The surface that this antibody Fv covered was a patch of strands, loops and short helical stretches, with acidic and basic side chains interspersed among a few hydrophobic ones. It belonged to the protein with UniProt accession F1RD40, of which the sequence here may be a single domain. All structures and binding effects were computed rather than measured, and may be mistaken.

Target: FNISVQSGYEAISQELCVVTCLKDLTSVVDIKTSSRPAMIGSLTDGSTETFWESGDEDKNKTKSITISCVKGINASYVSVHVDNSRDIGNKVTSMIFLCGKAVEDLCRIKQIDLDSRHMGWVTSELPGGDHHVIKIELKGPENTLRVRQVKVLGWKEGESIKIAGQISASVAQQKNCEA

Starting design: VH: QVQLVQSGAEVKKPGASVKVSCKASGYTFTSYDIHWVRQATGQGLEWMGWMVPYSGDTYYAQKFQGRVTMTRNTSISTAYMELSSLRSEDTAVYYCAREGFDHAYFDYWGQGTTVTVSS VL: QSVLTQPPSVSAAPGQKVTISCSGSSSNIGDKHVHWYQQLPGTAPKLLIYDNYKRPSGIPDRFSGSKSGTSATLGITGLQTGDEADYYCGTWDSSLSAGVVFGGGTKLTVL

Predicted complex (target, then binder):
Amino acid sequence: FNISVQSGYEAISQELCVVTCLKDLTSVVDIKTSSRPAMIGSLTDGSTETFWESGDEDKNKTKSITISCVKGINASYVSVHVDNSRDIGNKVTSMIFLCGKAVEDLCRIKQIDLDSRHMGWVTSELPGGDHHVIKIELKGPENTLRVRQVKVLGWKEGESIKIAGQISASVAQQKNCEA
Amino acid sequence: QVQLVQSGAEVKKPGASVKVSCKASGYTFTSYDIHWVRQATGQGLEWMGWMVPYSGDTYYAQKFQGRVTMTRNTSISTAYMELSSLRSEDTAVYYCAREGFDHAYFDYWGQGTTVTVSS
Amino acid sequence: QSVLTQPPSVSAAPGQKVTISCSGSSSNIGDKHVHWYQQLPGTAPKLLIYDNYKRPSGIPDRFSGSKSGTSATLGITGLQTGDEADYYCGTWDSSLSAGVVFGGGTKLTVL
């Protein structure tokens, strides 16, 4: 089940784009981190050589990335790139994906566990419905952790070339450690 | 409607302890962290630490380490701050404040509790 | 005294604009979000601006915030006599005694 996270992500993304006309919405969503907001640009710059590293203001609180969608933006998938093989002291070994209408109303949708040498994308399909907030809770064995990229796939309401906002059932499989 | 209501003013002698209460209403008490901030007359704000109502975990500013204890009773949605070995320089208004969801800012504050330490 | 430096006072006439600065370092403002609080005389502080520039519900858009490098700025336009208050910036500081720090406060007088 655990195809290379990088290979899995690329294959799934390409097929979904052809069938459902999903788009990369990362530039039109609001992204917030639990700490070190000055490093958020590293999550969206298209490079896996830069990183966001959690800050000490997180202390004993959960480290997280929160994505907010304005009205008319429909996220279908969220992908997170980590590299535990390079980030030896900043590993991510678990991700919990949540979504809901507001940060106060989040429901857990999936947990994905990663081994200590994982390198690549981790992807979660988002349930259908009226969700405006996606939260990714991050866990690792160290005091800090690193994430190297975030991507959001979905569709915008009212676009002339949009096919109905349906997630492709034939590709969206339940696999841990998907990319 | 979110509200934080604190206990009334206290007058204490040097060497005593004070325990201030902060009763929360209008939201889920265990979902948001509580901070304590004090302000001496004519002075600025001084952060004392925080307490996580869900777990009871605390983090204290180094200046108050060893003298402050922050606790809660979740069944009555109340946070407490106890400061021991009081000195005259502890005379201040003490505020509880709720940290906004996901932390970093204080979106609601209690009305303040004046603690006067005098001989 | 304060880790974050604010001017002790500013003043301007009704209807005019003021800015209030907050200077810090790479261990706080340079790396973290900055928040602003208004404290009217005899009252508790009230959140005015969070996450550098965002306004909570009920705060009019004549209040604005910005951040550049290790400094943050609160802007107030259309000054009203009801704006006379003390204003504090606040943020997390990652230095040796890590924790929340506030500026020393700025008294705004509307003349």
């Amino acid at each position: 089940f655990n195809i290379s996270v990088q290979s899995g992500y690329e294959a799934i993304s390409q097929e979904l784009c052809v069938v459902t006309c999903l788009k990369d919405l990362t530039s039109v969503v609001d992204i917030k981190t639990s700490s070190r907001p000055a490093m958020i640009g590293s999550l969206t710059d298209g490079s896996t050589e830069t990183f966001w590293e959690s800050g000490d203001e997180d202390k004993n609180k959960t480290k997280s990335i929160t994505i907010s969608c304005v009205k008319g933006i429909n996220a279908s998938y969220v992908s997170v790139h980590v590299d535990n093989s390079r980030d030896i002291g900043n590993k991510v070994t678990s991700m919990i994906f949540l979504c809901g209408k507001a940060v106060e109303d989040l429901c857990r949708i999936k947990q994905i566990d990663l081994d200590s040498r994982h390198m690549g994308w981790v992807t979660s399909e988002l349930p259908g419905g009226d969700h405006h907030v996606i939260k990714i809770e991050l866990k690792g064995p160290e005091n800090t952790l690193r994430v190297r990229q975030v991507k959001v796939l979905g569709w915008k309401e009212g676009e002339s070339i949009k096919i109905a906002g349906q997630i492709s059932a034939s590709v969206a499989q339940q696999k841990n450690c998907e990319a | 409607q979110v509200q934080l209501v604190q206990s009334g003013a206290e007058v204490k002698k040097p060497g005593a302890s004070v325990k201030v209460s902060c009763k929360a209403s209008g939201y889920t008490f265990t979902s948001y962290d509580i901070h304590w901030v004090r302000q001496a007359t004519g002075q600025g704000l001084e952060w004392m630490g925080w307490m996580v109502p869900y777990s009871g975990d605390t983090y204290y500013a180094q200046k108050f380490q060893g003298r402050v204890t922050m606790t809660r009773n979740t069944s009555i949605s109340t946070a407490y701050m106890e400061l021991s070995s009081l000195r005259s320089e502890d005379t201040a208004v003490y505020y509880c404040a709720r940290e906004g969801f996901d932390h970093a800012y204080f979106d609601y504050w209690g009305q303040g509790t004046t603690v006067t330490v005098s001989s | 005294q304060s880790v974050l430096t604010q001017p002790p006072s500013v003043s301007a006439a009704p209807g005019q604009k003021v800015t209030i600065s907050c200077s810090g370092s790479s261990s706080n403002i340079g790396d973290k979000h900055v928040h602003w609080y208004q404290q009217l005389p005899g009252t508790a502080p009230k959140l005015l601006i969070y996450d550098n520039y965002k306004r909570p519900s009920g705060i009019p858009d004549r209040f604005s915030g910005s951040k550049s490098g290790t400094s943050a700025t609160l802007g107030i336009t259309g000054l009203q006599t009801g704006d006379e208050a003390d204003y504090y910036c606040g943020t997390w500081d990652s230095s040796l005694s890590a924790g929340v720090v506030f500026g020393g406060g700025t008294k705004l007088t509307v003349l």

HC and LC mark the binder's heavy and light chains, numbered sequentially rather than by an antibody scheme. The starting design served as the first working design.

The first variant put asparagine in place of LC Ser94, which hydrogen-bonded to target Asp56 from CDR-L3. Its predicted binding fell far below the working design's. No reliable pose emerged to explain why, though the longer amide may have fitted poorly where a small hydroxyl had reached the carboxylate. Serine stayed.

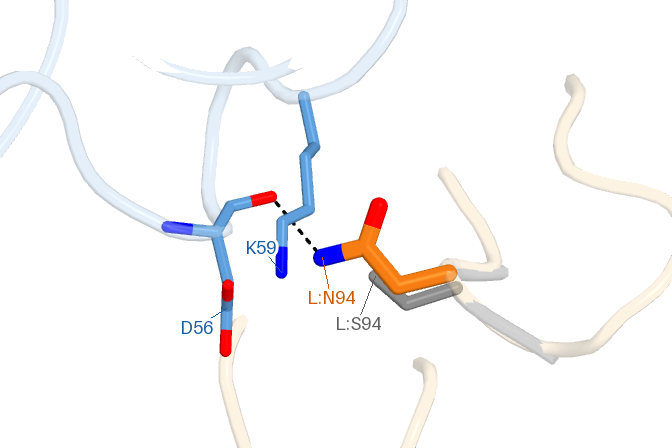
Asparagine (orange) in place of LC Ser94 (gray), with target Asp56 and Lys59 (blue) and the old binder laid onto the new pose. These views use one predicted model apiece and draw its polar contacts as dashes; only those that persist from model to model count as bonds in the text.

Next came glycine in place of LC Trp92, whose indole hydrogen-bonded to target Asp56 and lay against Asp56, Glu57 and Lys59. In this binder, the swap sharply reduced predicted binding and was dropped. The complex could not be modelled with confidence, but removing the side chain presumably cost both a broad packing surface and a hydrogen-bond donor.

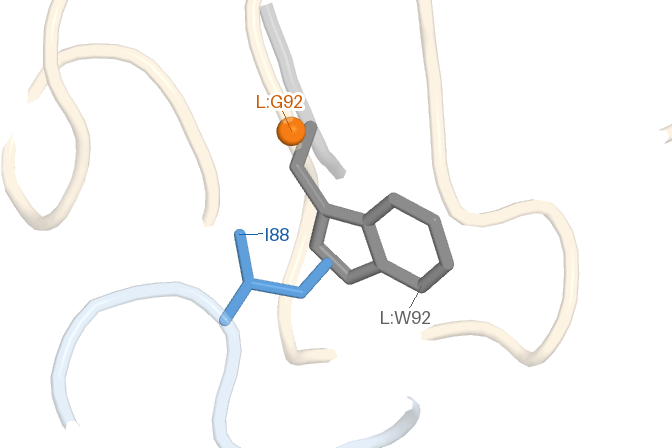
Glycine in place of LC Trp92, with target Ile88 and the old binder laid onto the new pose.

One variant combined aspartate in place of HC Ala104, which had no steady target contact, with tryptophan in place of LC Gly30, which grazed target Ala38. It was predicted to bind worse, and neither swap was kept. With the pose uncertain, the loss could not be assigned to the added charge or the added bulk.

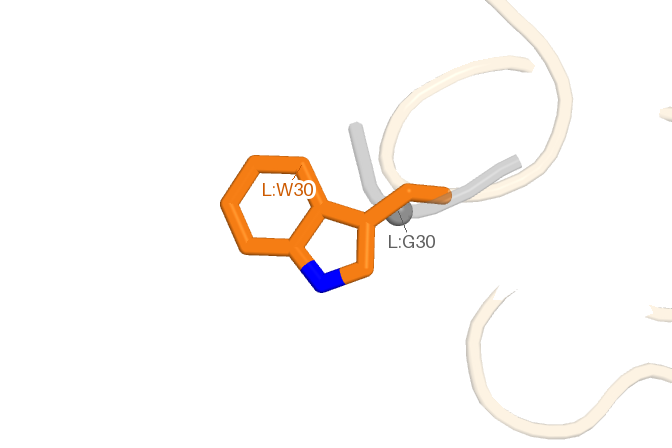
Tryptophan in place of LC Gly30, with no target residue close enough to be drawn.

Another pair put asparagine in place of HC Val52 and proline in place of HC Ala104, neither of which had touched the target steadily. This variant outperformed the working design in predicted binding and replaced it. HC Pro104 rested against target Glu57, while HC Asn52 just brushed target Asn60. HC Asp33 and HC Glu99 gained salt bridges to target Lys59, although HC Tyr59 lost its packing there, and HC Trp50 traded contact with target Lys61 for Asn60. Proline restricts the backbone and may have steadied CDR-H3, but neither swap could be credited alone.

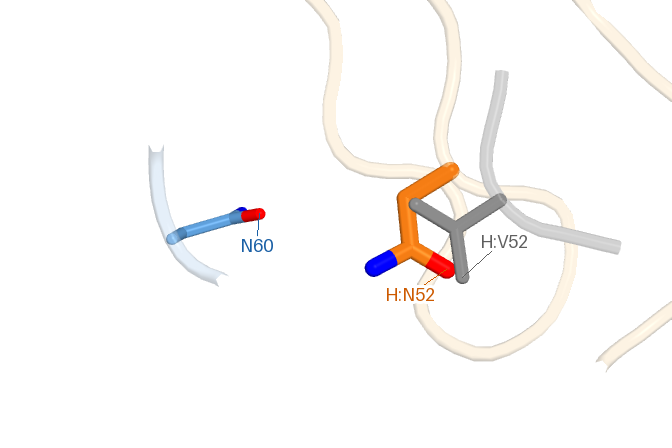
Asparagine in place of HC Val52, with target Asn60.

Arginine was then tried in place of LC Trp92, which still lay across target Asp56, Glu57 and Lys59. The variant was expected to bind far worse, and it yielded no trustworthy pose. A positive charge might seem suited to those acidic neighbours, but it apparently could not substitute for the rigid indole, which stayed.

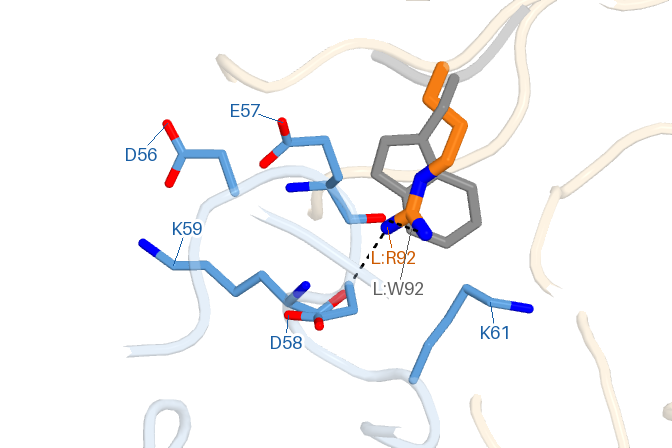
Arginine in place of LC Trp92, with target Asp56, Glu57, Asp58, Lys59 and Lys61 and the old binder laid onto the new pose.

In CDR-H3, aspartate went in place of HC Phe101, which leaned on target Val103. By prediction this variant probably bound worse, so it was set aside. The aspartate made a backbone hydrogen bond to target Lys61 but lost the valine contact, suggesting that a small charged group was a poor match for that hydrophobic spot.

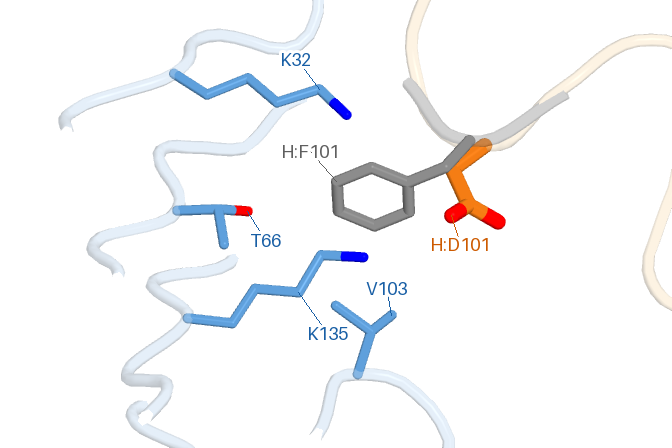
Aspartate in place of HC Phe101, with target Lys32, Thr66, Val103 and Lys135.

The next swap was leucine in place of HC His103, which hydrogen-bonded to the backbone of target Thr33. Predicted binding roughly paralleled that of the working design, which kept its histidine. Leucine packed against target Glu57 instead, while HC Trp50 and HC Asp57 lost contact with target Asn60, and HC Phe101 with target Val103. The new packing may have just offset those losses.

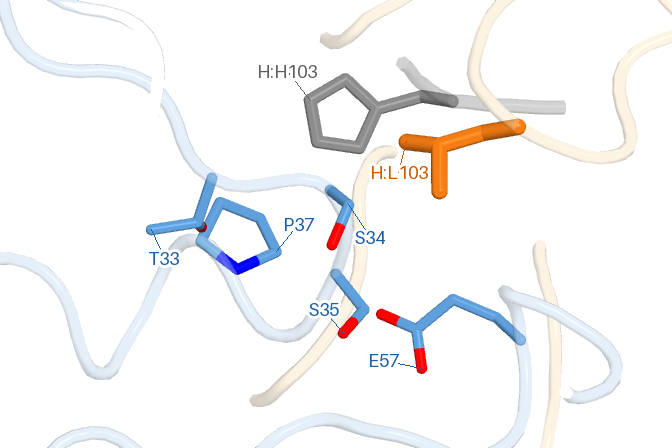
Leucine in place of HC His103, with target Thr33, Ser34, Ser35, Pro37 and Glu57.

Tyrosine in place of LC Trp92 changed the aromatic group that bonded to target Asp56 and covered Glu57 and Lys59. The swap greatly reduced computed binding and was discarded. No dependable structure was available to interpret, but aromatic character alone seemed insufficient, perhaps because a phenol holds its donor in a different position from an indole.

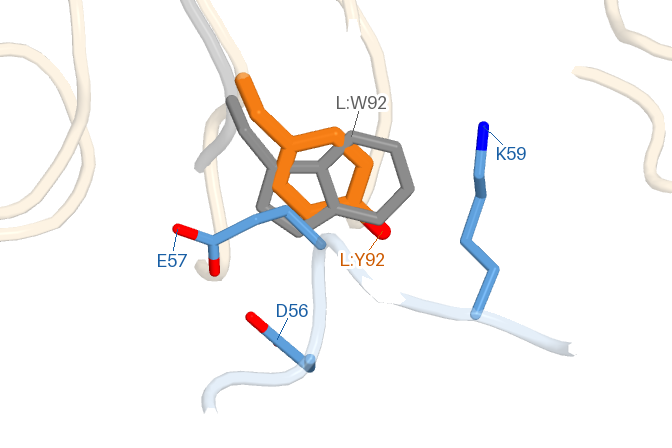
Tyrosine in place of LC Trp92, with target Asp56, Glu57 and Lys59.

Tyrosine was also tried in place of HC His103, the partner of the target's Thr33 backbone. This variant was predicted to bind far better and became the working design. The ring packed against target Ser34, Pro37 and Glu57, and the residue hydrogen-bonded to Glu57. Elsewhere, HC Asp102 gained a hydrogen bond to target Ser64, and LC Lys54 a salt bridge to target Asp30. Tyrosine likely helped by combining packing with a polar bond, where histidine and leucine had each supplied only one in this setting.

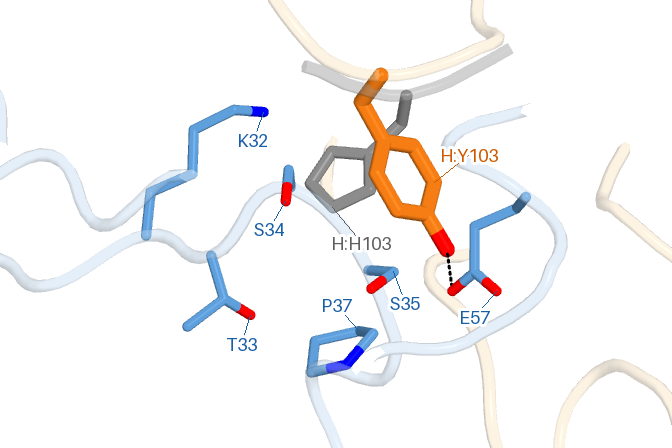
Tyrosine in place of HC His103, with target Lys32, Thr33, Ser34, Ser35, Pro37 and Glu57.

In CDR-L1, isoleucine went in place of LC His33, which sat against target Pro37. The variant's modelled binding underperformed the working design's by a wide margin, and it was dropped. Isoleucine still touched the proline, but HC Asp102 lost its bonds to target Ser64 and Lys135, and LC Lys54 left target Asp30 and lay near the like-charged target Lys32. A branched side chain replacing a flat ring may have shifted how the binder sat.

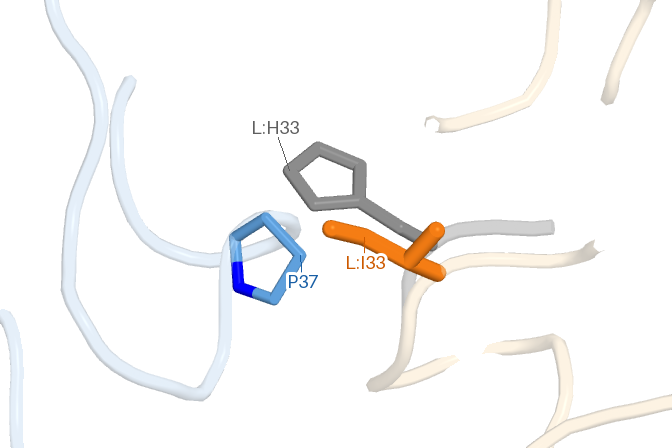
Isoleucine in place of LC His33, with target Pro37.

Tyrosine in place of LC His33 altered the same contact with target Pro37. This swap strongly boosted predicted binding and joined the working design. Tyrosine kept the proline contact, packed against target Lys32 and hydrogen-bonded to the backbone of target Thr33. HC Phe101 gained packing with target Lys32 and Leu106, and LC Tyr53 bonded to target Asp30, although HC Tyr103 lost touch with target Pro37. A longer flat ring with a polar tip seemed to reach partners that histidine and isoleucine had not.

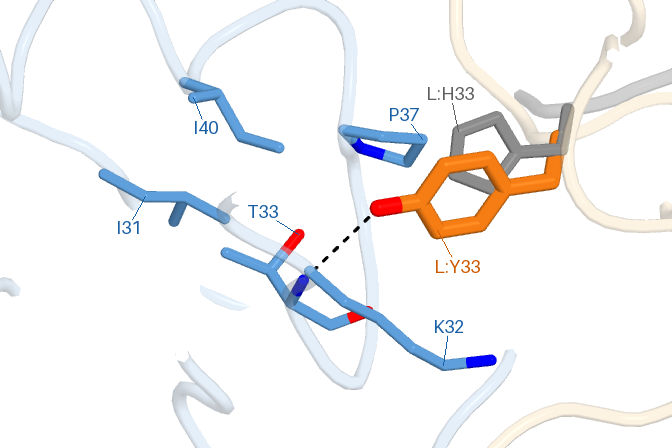
Tyrosine in place of LC His33, with target Ile31, Lys32, Thr33, Pro37 and Ile40.

Lysine then went in place of HC Tyr103, which lay against target Ser34 and Glu57 and hydrogen-bonded to the latter. The variant was computed to bind far worse, so tyrosine stayed. Lysine only skimmed target Thr33 and Ser34 and formed no salt bridge with Glu57. Among other shifts, HC Phe101 lost its hold on target Lys32 and HC Asp33 its salt bridge to target Lys61. New contacts with target Asn60 apparently could not make up for losing the ring's fit.

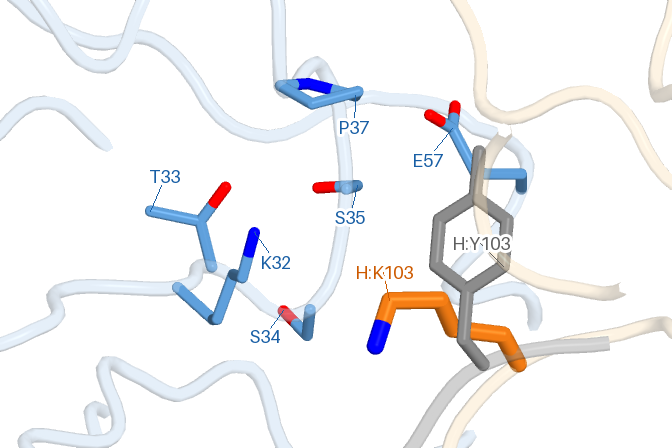
Lysine in place of HC Tyr103, with target Lys32, Thr33, Ser34, Ser35, Pro37 and Glu57.

Histidine in place of LC Trp92 brought a smaller ring to the contact with target Asp56, Glu57 and Lys59. Predicted binding fell short of the working design's, and tryptophan remained. Histidine preserved the hydrogen bond to target Asp56 and the packing on Asp56 and Glu57, but not on Lys59. HC Phe101 also slipped off target Lys32, despite polar gains elsewhere. The imidazole plausibly mimicked the indole's ring NH, as glycine, arginine and tyrosine could not, while covering less surface.

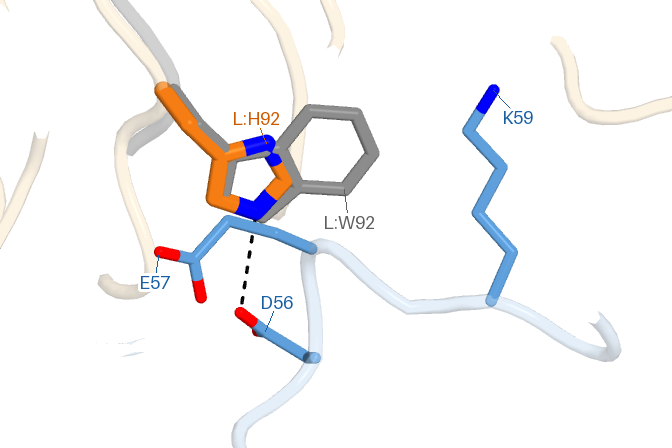
Histidine in place of LC Trp92, with target Asp56, Glu57 and Lys59.

A further variant paired asparagine in place of HC Asp102 with glutamate in place of LC Asp51. The former aspartate had hydrogen-bonded to target Ser64 and formed a salt bridge with target Lys135, and the latter had bridged to target Lys32. Together the swaps reduced predicted binding, and neither was kept. LC Glu51 retained its bridge and added packing, while HC Asn102 held both partners through hydrogen bonds alone. Losing the charge pair was a plausible cause, though the longer glutamate could not be ruled out.

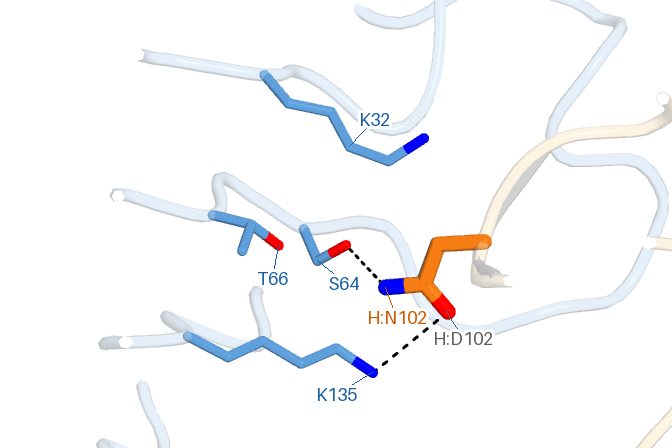
Asparagine in place of HC Asp102, with target Lys32, Ser64, Thr66 and Lys135.

The best design overall carried HC Asn52, HC Tyr103, HC Pro104 and LC Tyr33. It had a confidently modelled interface and was predicted to bind far better than the start.

Final design: VH: QVQLVQSGAEVKKPGASVKVSCKASGYTFTSYDIHWVRQATGQGLEWMGWMNPYSGDTYYAQKFQGRVTMTRNTSISTAYMELSSLRSEDTAVYYCAREGFDYPYFDYWGQGTTVTVSS VL: QSVLTQPPSVSAAPGQKVTISCSGSSSNIGDKYVHWYQQLPGTAPKLLIYDNYKRPSGIPDRFSGSKSGTSATLGITGLQTGDEADYYCGTWDSSLSAGVVFGGGTKLTVL

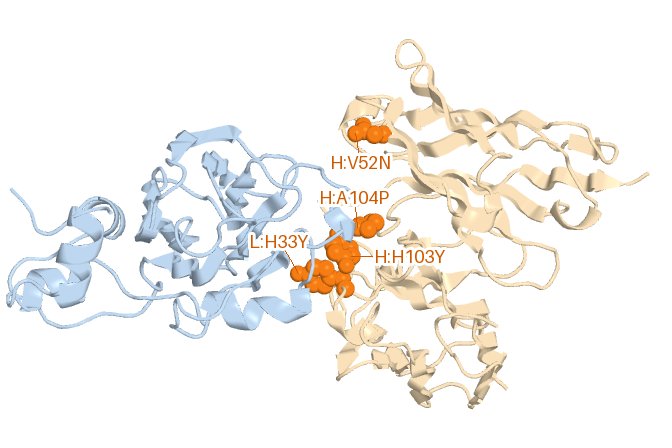
The whole final complex, with the target pale blue, the binder pale orange and the side chains that differ from the start as orange spheres.

Against this target, the predictions favored aromatic side chains that both packed and hydrogen-bonded: tryptophan at LC 92 across target Asp56, Glu57 and Lys59, tyrosine at HC 103 against target Ser34 and Glu57, and tyrosine at LC 33 against target Lys32, Thr33 and Pro37. They also preferred a small serine at LC 94, HC Asn52 and HC Pro104 as a pair, and probably phenylalanine at HC 101 beside target Val103 and Leu106.

Complementary charges surrounded these residues, though most were never varied. HC Asp33, HC Glu99, HC Asp102, LC Asp31 and LC Asp51 met the target's lysines and Arg36, while LC Lys32 and LC Lys54 met its acids. The predictions argued against smaller rings at LC 92, isoleucine at LC 33, and trading a well-fitted aromatic for a flexible positive side chain, even with an acidic target residue close by.